# Editing a helical minibinder against a ubiquitin-like domain

The target is a ubiquitin-like domain-containing protein from Eubacteriales, possibly just one domain of it: MIQVWVPGLGREFEFVLPDSMRIHQLVKLMAKILMEEYPESNAQSQELRLVEKQTLLALHPRNTVAESGMADGKEYMLM

The starting design is an 80-residue minibinder: SNAKEVIEIYFDKAEYFVELDKKGEATPFDVDMFINLFRNIHAILAKISGKIASDLFNDTAAILRKNGVKGAEEIIKKMQ

Structure prediction before any mutation:
């Protein structure tokens, strides 16, 4: 279970993710979910980046969930 | 450094907000999202360095003022 915080919305979302999913696919999935819940956000019209909160490093879009080291206990931001 | 990347992403989003304002397309929701973004990123950066957080505030305020963003002083007041 992966927790992702959206600082512009002040909201946190939880996801169960396959290890083989790539970060760019994950960002597209999140943008779609944000658009469904917050149509005013225009999330799909923006380039969003996923950042590990503890390190402040952006995850590389071409890496998988596994290659990025995504795990329970780590916190992520979608910006 | 690690903070540099988050700061760069933040200012990309600040410029996006400015572009919305220039087009007359910034809604009250867009304004609230930007203020929330600033306050949350500022809080994170303040834990690293008060100077980095102060620079984020001052640079953001300068961007809003220089670009003539509608309601810039109200936004800046809410950023505090």
């Amino acid at each position: 279970m992966i927790q992702v915080w959206v600082p512009g919305l002040g909201r946190e979302f939880e996801f169960v993710l396959p290890d083989s999913m790539r970060i760019h696919q994950l960002v597209k999935l999140m943008a779609k979910i944000l658009m469904e819940e917050y149509p005013e956000s225009n999330a799909q019209s923006q380039e969003l980046r996923l950042v590990e909160k503890q390190t402040l490093l952006a995850l590389h879009p071409r890496n998988t969930v596994a290659e990025s080291g995504m795990a329970d206990g780590k916190e992520y931001m979608l910006m | 450094s690690n903070a540099k990347e988050v700061i760069e992403i933040y200012f990309d989003k600040a410029e996006y907000f400015v572009e919305l304002d220039k087009k007359g397309e910034a809604t009250p929701f867009d304004v609230d999202m930007f203020i929330n973004l600033f306050r949350n990123i500022h809080a994170i950066l303040a834990k690293i360095s008060g100077k980095i957080a102060s620079d984020l505030f001052n640079d953001t305020a300068a961007i809003l003022r220089k670009n003539g963003v509608k309601g810039a002083e109200e936004i800046i007041k809410k950023m505090q």

Two binder helices cover the site. The first lies along target Gln46, Arg49, Leu56, Ala58 and Met79. The second meets the target's Pro7–Leu9 loop, its Tyr38–Ser41 stretch and a greasy patch around its Trp5 and Met77.

Every structure and outcome here is a computational prediction, not an assay result.

## 1. V6A/M33D

Does V6A/M33D damage predicted binding? It does, severely. Binder Ala6 keeps target Leu56 but no longer reaches Met79. Binder Asp33 hydrogen-bonds to the target's Gly8 backbone but gives up methionine's packing against Leu9 and Ser41. Both edits remove nonpolar contact, so either could be responsible.

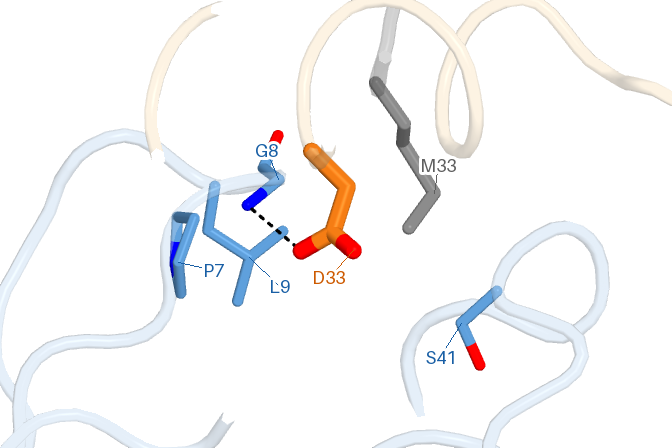
M33D beside target Pro7, Gly8, Leu9 and Ser41, with the old side chain gray, the new one orange and target residues blue. Each close-up shows one of several predicted models, with close polar atoms joined by dashes; a bond that most other predictions lack is treated as absent in the text.

## 2. N2S

Does N2S make this a weaker binder? No, predicted binding is about the same. Binder Asn2, in the opening loop, rests against target Leu57, while serine only grazes that area. The contact seems dispensable, and the starting design stays.

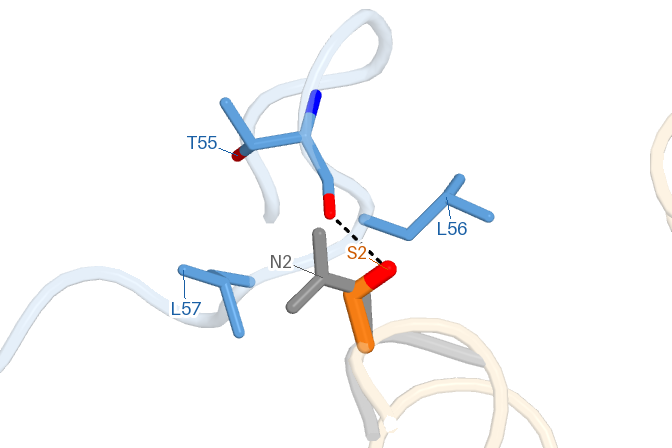
N2S near target Thr55, Leu56 and Leu57.

## 3. D12K

Is binding lost with D12K? No, it is predicted to hold. Asp12 on the binder's first helix forms a salt bridge with target Arg49, and lysine finds no lasting partner. The bridge apparently adds little, perhaps because water competes for both charges. The edit is not kept.

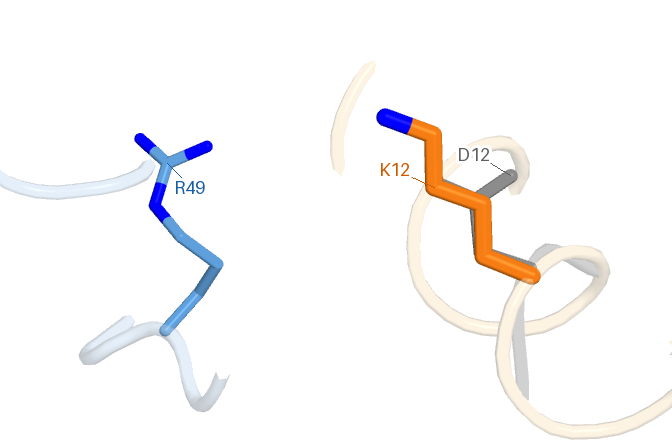
D12K near target Arg49.

## 4. Y10R/F29W

Where does Y10R/F29W land relative to the best design so far? Far below it in predicted binding. Binder Arg10 loses tyrosine's faint touch on target Met79. Binder Trp29 meets target Tyr38, Glu40, Ser41 and Leu9, just as phenylalanine does. Elsewhere, binder Val6, Met33 and Ile41 each lose some packing. The bigger ring may shift the fit, but the arginine could also be to blame.

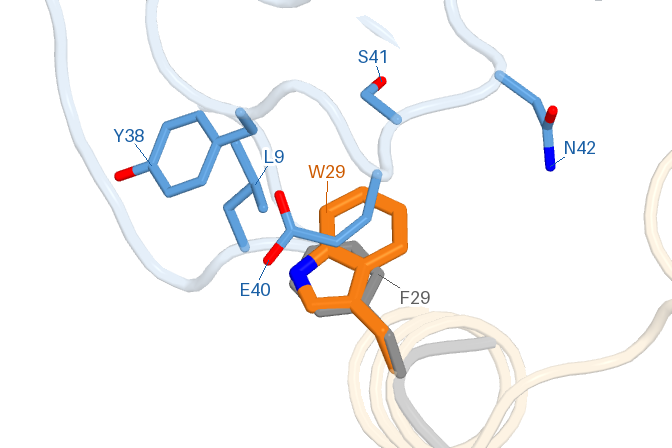
F29W among target Leu9, Tyr38, Glu40 and Ser41.

## 5. A3I

Does A3I harm binding to the target? It does; predicted binding suffers. At the start of the binder's first helix, both alanine and isoleucine merely brush target Leu56. However, binder Glu5 loses its hydrogen bond to target Ala58, and binder Val6 leaves target Met79, suggesting that the added bulk nudges the helix.

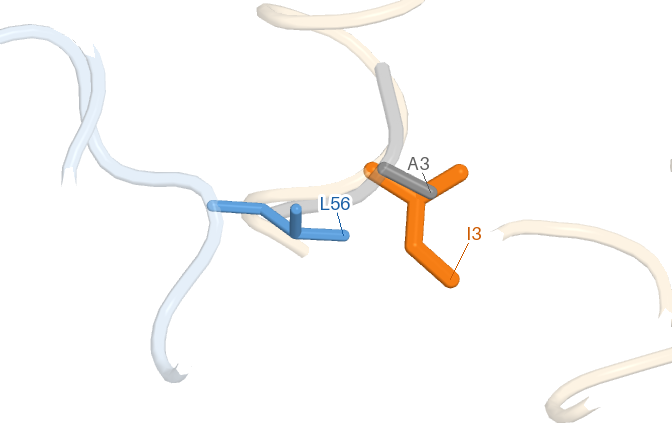
A3I near target Leu56.

## 6. L37I/I41L

Does L37I/I41L weaken the binder? No, computed binding is essentially unchanged. On the second helix, binder residue 37 trades target Pro7 for Gly8, while binder residue 41 lets go of target Met77 and Met79. New contacts, including a salt bridge from binder Glu5 to target Arg49, may compensate. The starting design remains the reference.

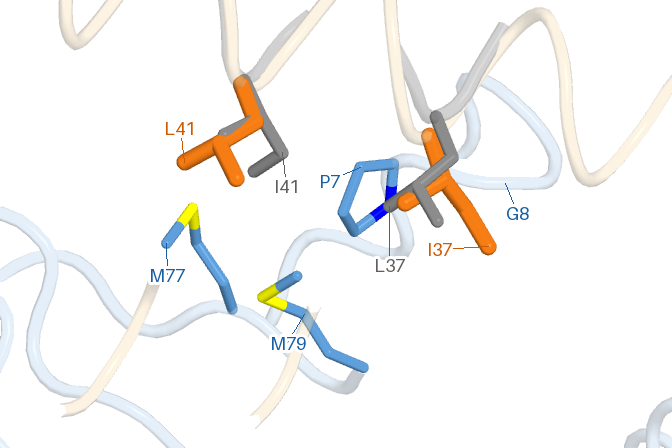
L37I/I41L with target Pro7, Gly8, Met77 and Met79.

## 7. M33Y

Is binding lost with M33Y? No, the prediction improves. On the binder's second helix, Tyr33 keeps methionine's contacts with target Gly8 and Leu9 and reaches Ala43 in place of Ser41. A flat ring plausibly suits the exposed backbone around a glycine. Binder Lys13 also gains contacts with target Gln46 and Glu47. This becomes the best design so far, and M33Y carries forward.

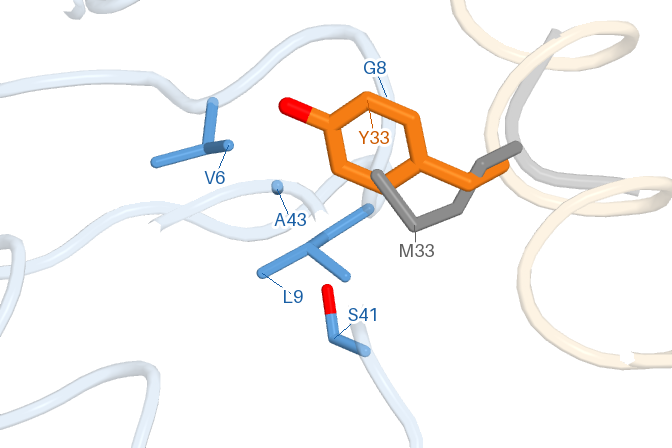
M33Y against target Gly8, Leu9, Ser41 and Ala43.

## 8. E5I

Where does E5I land against the best design so far? On par, by prediction. Binder Glu5 leans on target Ala58 and hydrogen-bonds to its backbone, whereas isoleucine only skims Ala58 and Leu56. That bond appears optional, so its loss alone is unlikely to explain A3I. Glutamate stays.

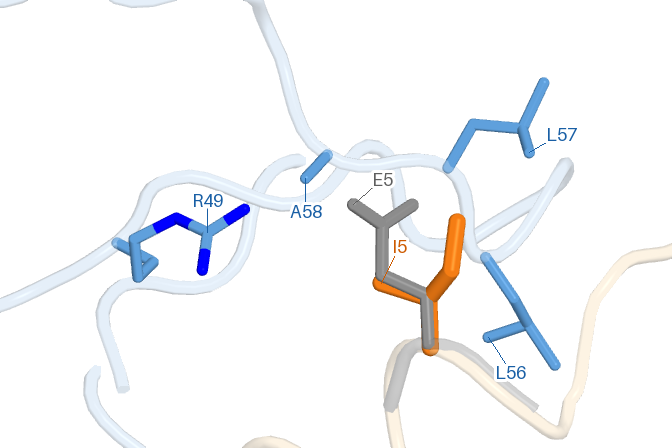
E5I near target Arg49, Leu56, Leu57 and Ala58.

## 9. L37P

Does L37P damage modelled binding? It does, badly. Binder Pro37 keeps leucine's contact with target Pro7 and adds Gly8, so local packing does not explain the drop. Proline lacks the backbone NH that a helix relies on and may distort the second helix. Farther away, binder Lys13 and Asp30 lose hydrogen bonds to the target backbone.

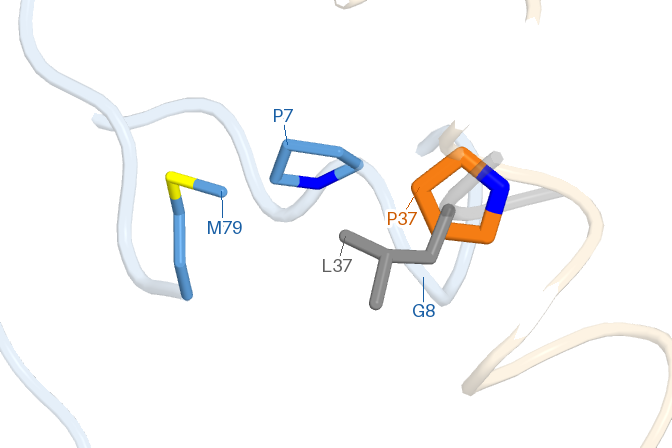
L37P beside target Pro7, Gly8 and Met79.

## 10. K13R/Y16F

Does K13R/Y16F make a weaker binder? No, it is predicted to make a stronger one. On the first helix, binder Arg13 retains lysine's hydrogen bonds to target Gln46 and the backbones of Glu47 and Met79, and adds packing against Leu48. Arginine's broad, flat tip is well suited to bonding and packing at once.

Binder Phe16 stays on target Gln46 and replaces tyrosine's hydrogen bond to the Asn42 backbone with packing against that residue. Binder Leu37 also reaches target Met79. Neither edit can be credited alone, and both join M33Y in the best design so far.

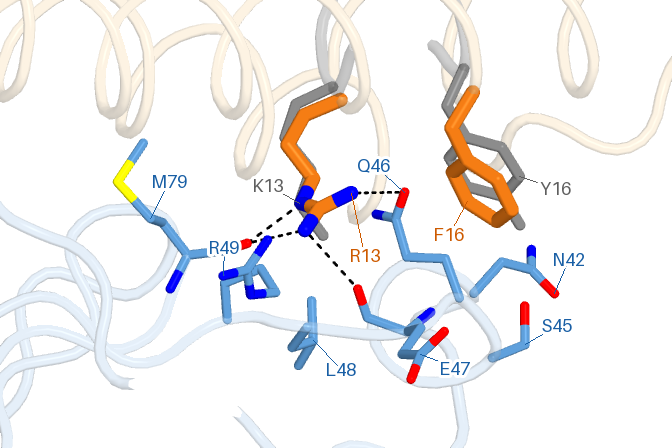
K13R/Y16F with target Asn42, Gln46, Glu47, Leu48 and Met79.

## 11. Y10F

Is binding lost with Y10F? No, it is preserved in the prediction. Either ring at binder position 10 makes only glancing contact with target Met79, so the hydroxyl seems to matter little. The edit is set aside.

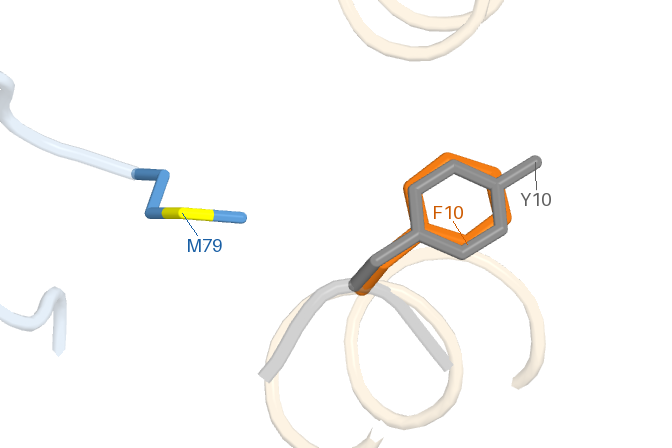
Y10F near target Met79.

## 12. L37I

Where does L37I alone land relative to the best design so far? Below it in computed binding. Binder Leu37 spans target Pro7 and Met79, while isoleucine, which branches closer to the backbone, meets only Gly8. Binder Ile44 also slips off target Trp5. The same edit is tolerated in design 6, perhaps because of its partner edit, or because leucine there has no contact with target Met79 to lose.

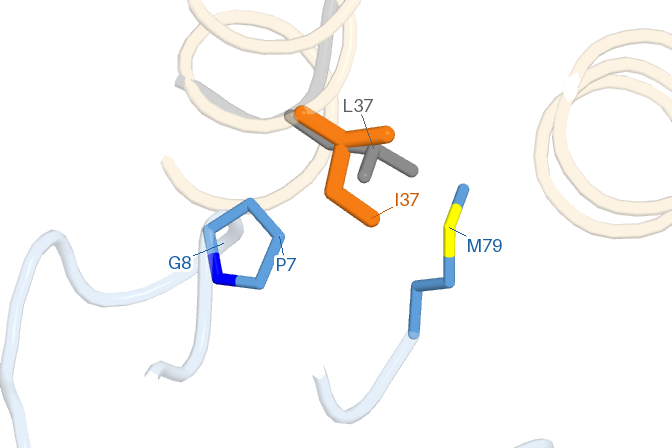
L37I beside target Pro7, Gly8 and Met79.

## 13. I41Y/I44D

Does I41Y/I44D hurt predicted binding? Yes, greatly. Binder Ile44 nestles among target Trp5, Lys53, Leu56 and Met77, and aspartate exchanges all that packing for a salt bridge to Lys53. Binder Tyr41 keeps target Met79 but loses Met77. Uncovering the greasy patch is a likely cost, though the two edits cannot be separated.

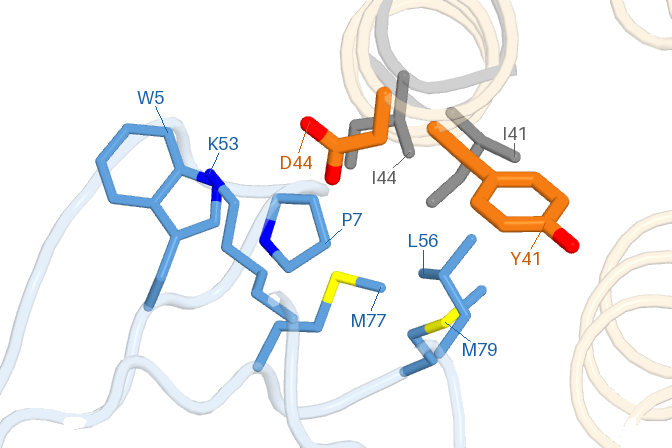
I41Y/I44D with target Trp5, Lys53, Leu56, Met77 and Met79.

## 14. F16Y/L37S

Does F16Y/L37S make the binder weaker? Yes, it is predicted to be weaker. Binder Tyr16 still lies against target Asn42 and Gln46 and adds a hydrogen bond to Ser45. Binder Ser37 bonds to the target's Gly8 backbone but abandons Pro7 and Met79. The new bonds may not repay leucine's lost packing, although the tyrosine could contribute to the decline too.

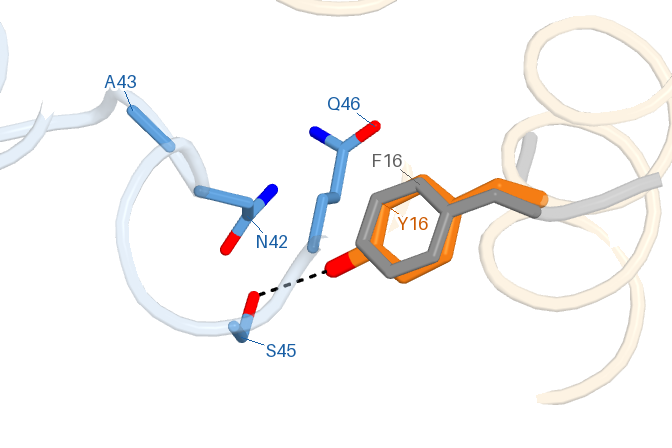
F16Y near target Asn42, Ala43, Ser45 and Gln46.

## 15. I9V

Is binding lost with I9V? No, modelled binding holds steady. On the binder's first helix, valine still reaches target Arg49 and Met79 despite being one carbon smaller. With no clear gain, isoleucine stays.

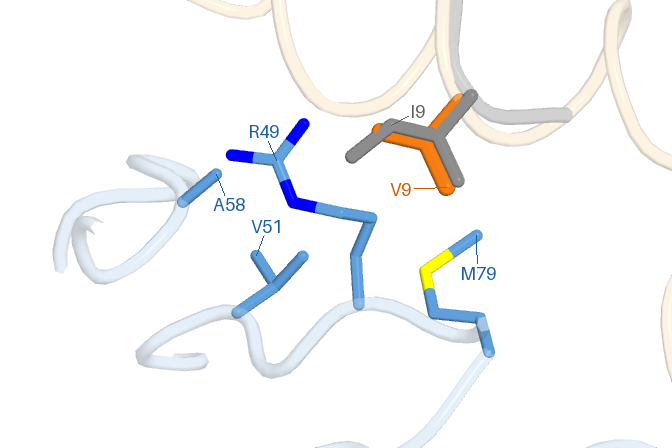
I9V near target Arg49, Val51, Ala58 and Met79.

## 16. R13K/F29Y

Where does R13K/F29Y land against the best design so far? Far below it, by prediction. Binder Lys13 loses arginine's packing against target Gln46 and Leu48 and its bond to the Glu47 backbone. Binder Tyr29 keeps target Leu9, Tyr38 and Ser41 but loses Glu40. Either edit may matter. Together with design 4, this hints that binder position 29 has little room beyond phenylalanine.

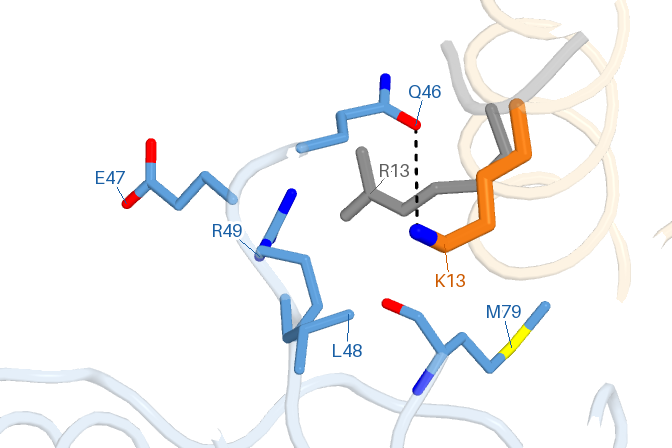
R13K with target Gln46, Glu47, Leu48 and Met79.

## 17. I9F

Does I9F damage binding? It doesn't; the prediction is stable. Binder Phe9 keeps target Arg49 and Met79 and extends to Val51 and Ala58. The wider contact brings no clear benefit, suggesting that this position accepts nonpolar side chains of various sizes. The edit is not kept.

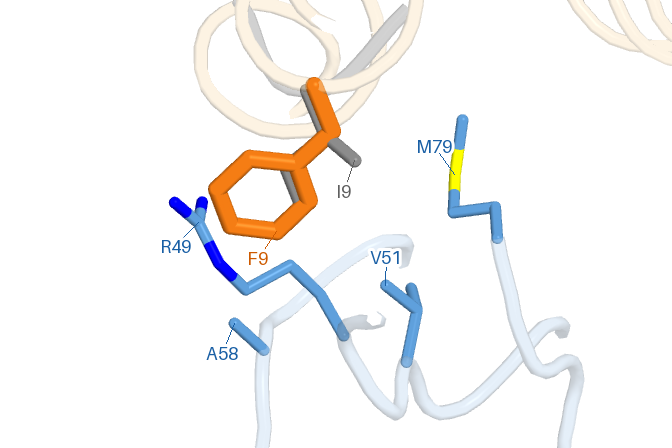
I9F near target Arg49, Val51, Ala58 and Met79.

## 18. N2R/D12H

Does N2R/D12H weaken the binder? No, expected binding is much the same. Before and after, binder residue 2 only brushes target Thr55 and Leu56, and binder residue 12 hardly reaches target Gln46. Both look peripheral, and neither edit carries forward.

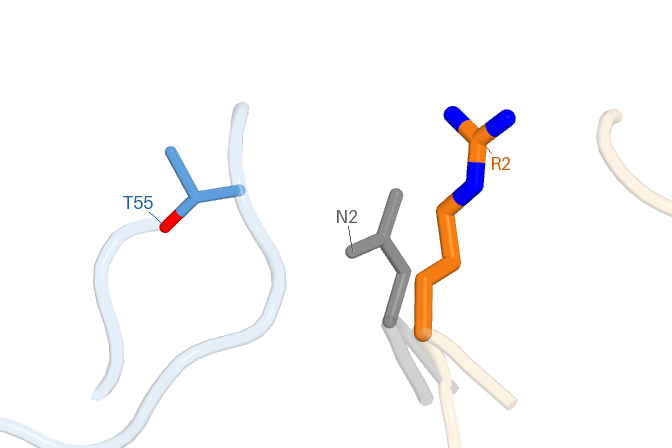
N2R near target Thr55.

## 19. E25Q

Is binding lost with E25Q? No, it is predicted to stay level. In the loop between the two helices, binder Glu25 has little contact with target Asn42. Glutamine removes the charge, and its backbone forms a hydrogen bond to that residue, without evident benefit. Glutamate is retained.

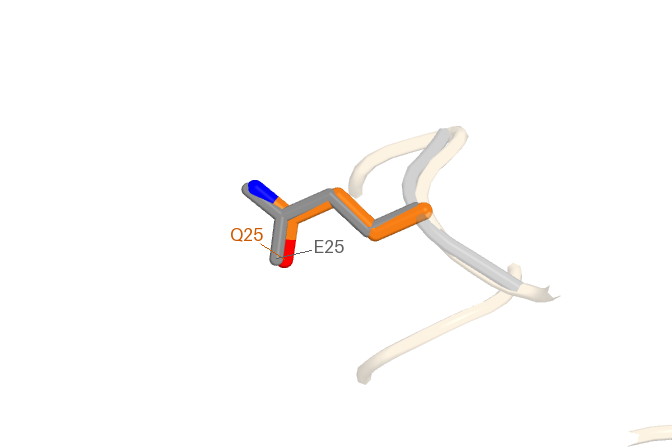
E25Q, with no target residue close enough to be drawn.

## What this target wants from a binder

The best design overall carries K13R/Y16F/M33Y and is predicted to bind far better than the start, with a confidently modelled interface: SNAKEVIEIYFDRAEFFVELDKKGEATPFDVDYFINLFRNIHAILAKISGKIASDLFNDTAAILRKNGVKGAEEIIKKMQ

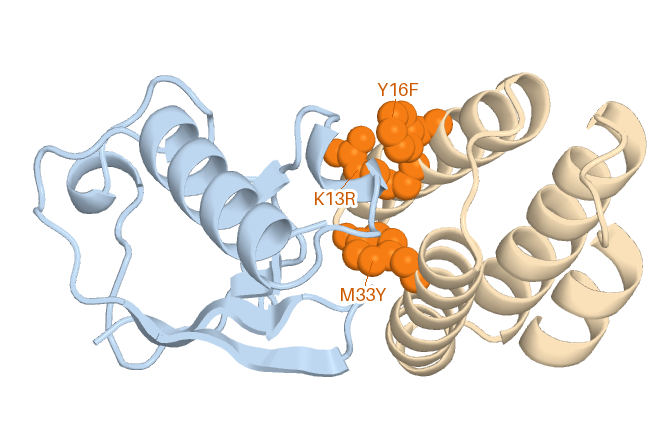
The final complex, with the target pale blue, the binder pale orange and the K13R/Y16F/M33Y side chains as orange spheres.

On the binder's second helix, the predictions favor Tyr33 over target Gly8 and Leu9, the one gain traced to a single edit, and Leu37 spanning target Pro7 and Met79. They also favor keeping binder Phe29 beside target Tyr38 and nonpolar Ile44 on the target's Trp5–Met77 patch, though that evidence comes from paired edits.

On the binder's first helix, they favor Arg13 and Phe16 together: arginine to bond with the target backbone, and a plain ring against target Asn42 and Gln46. Binder Val6 is probably worth keeping near target Met79, while position 9 accepts valine, isoleucine or phenylalanine. Binder positions 2, 5, 12 and 25 tolerate the edits tried.

The predictions argue against proline at binder position 37 and isoleucine at position 3. They also disfavor swapping nonpolar packing for a short polar side chain: the designs with Asp33, Ser37 or Asp44, each alongside another edit, all gain a hydrogen bond or salt bridge and still fare worse.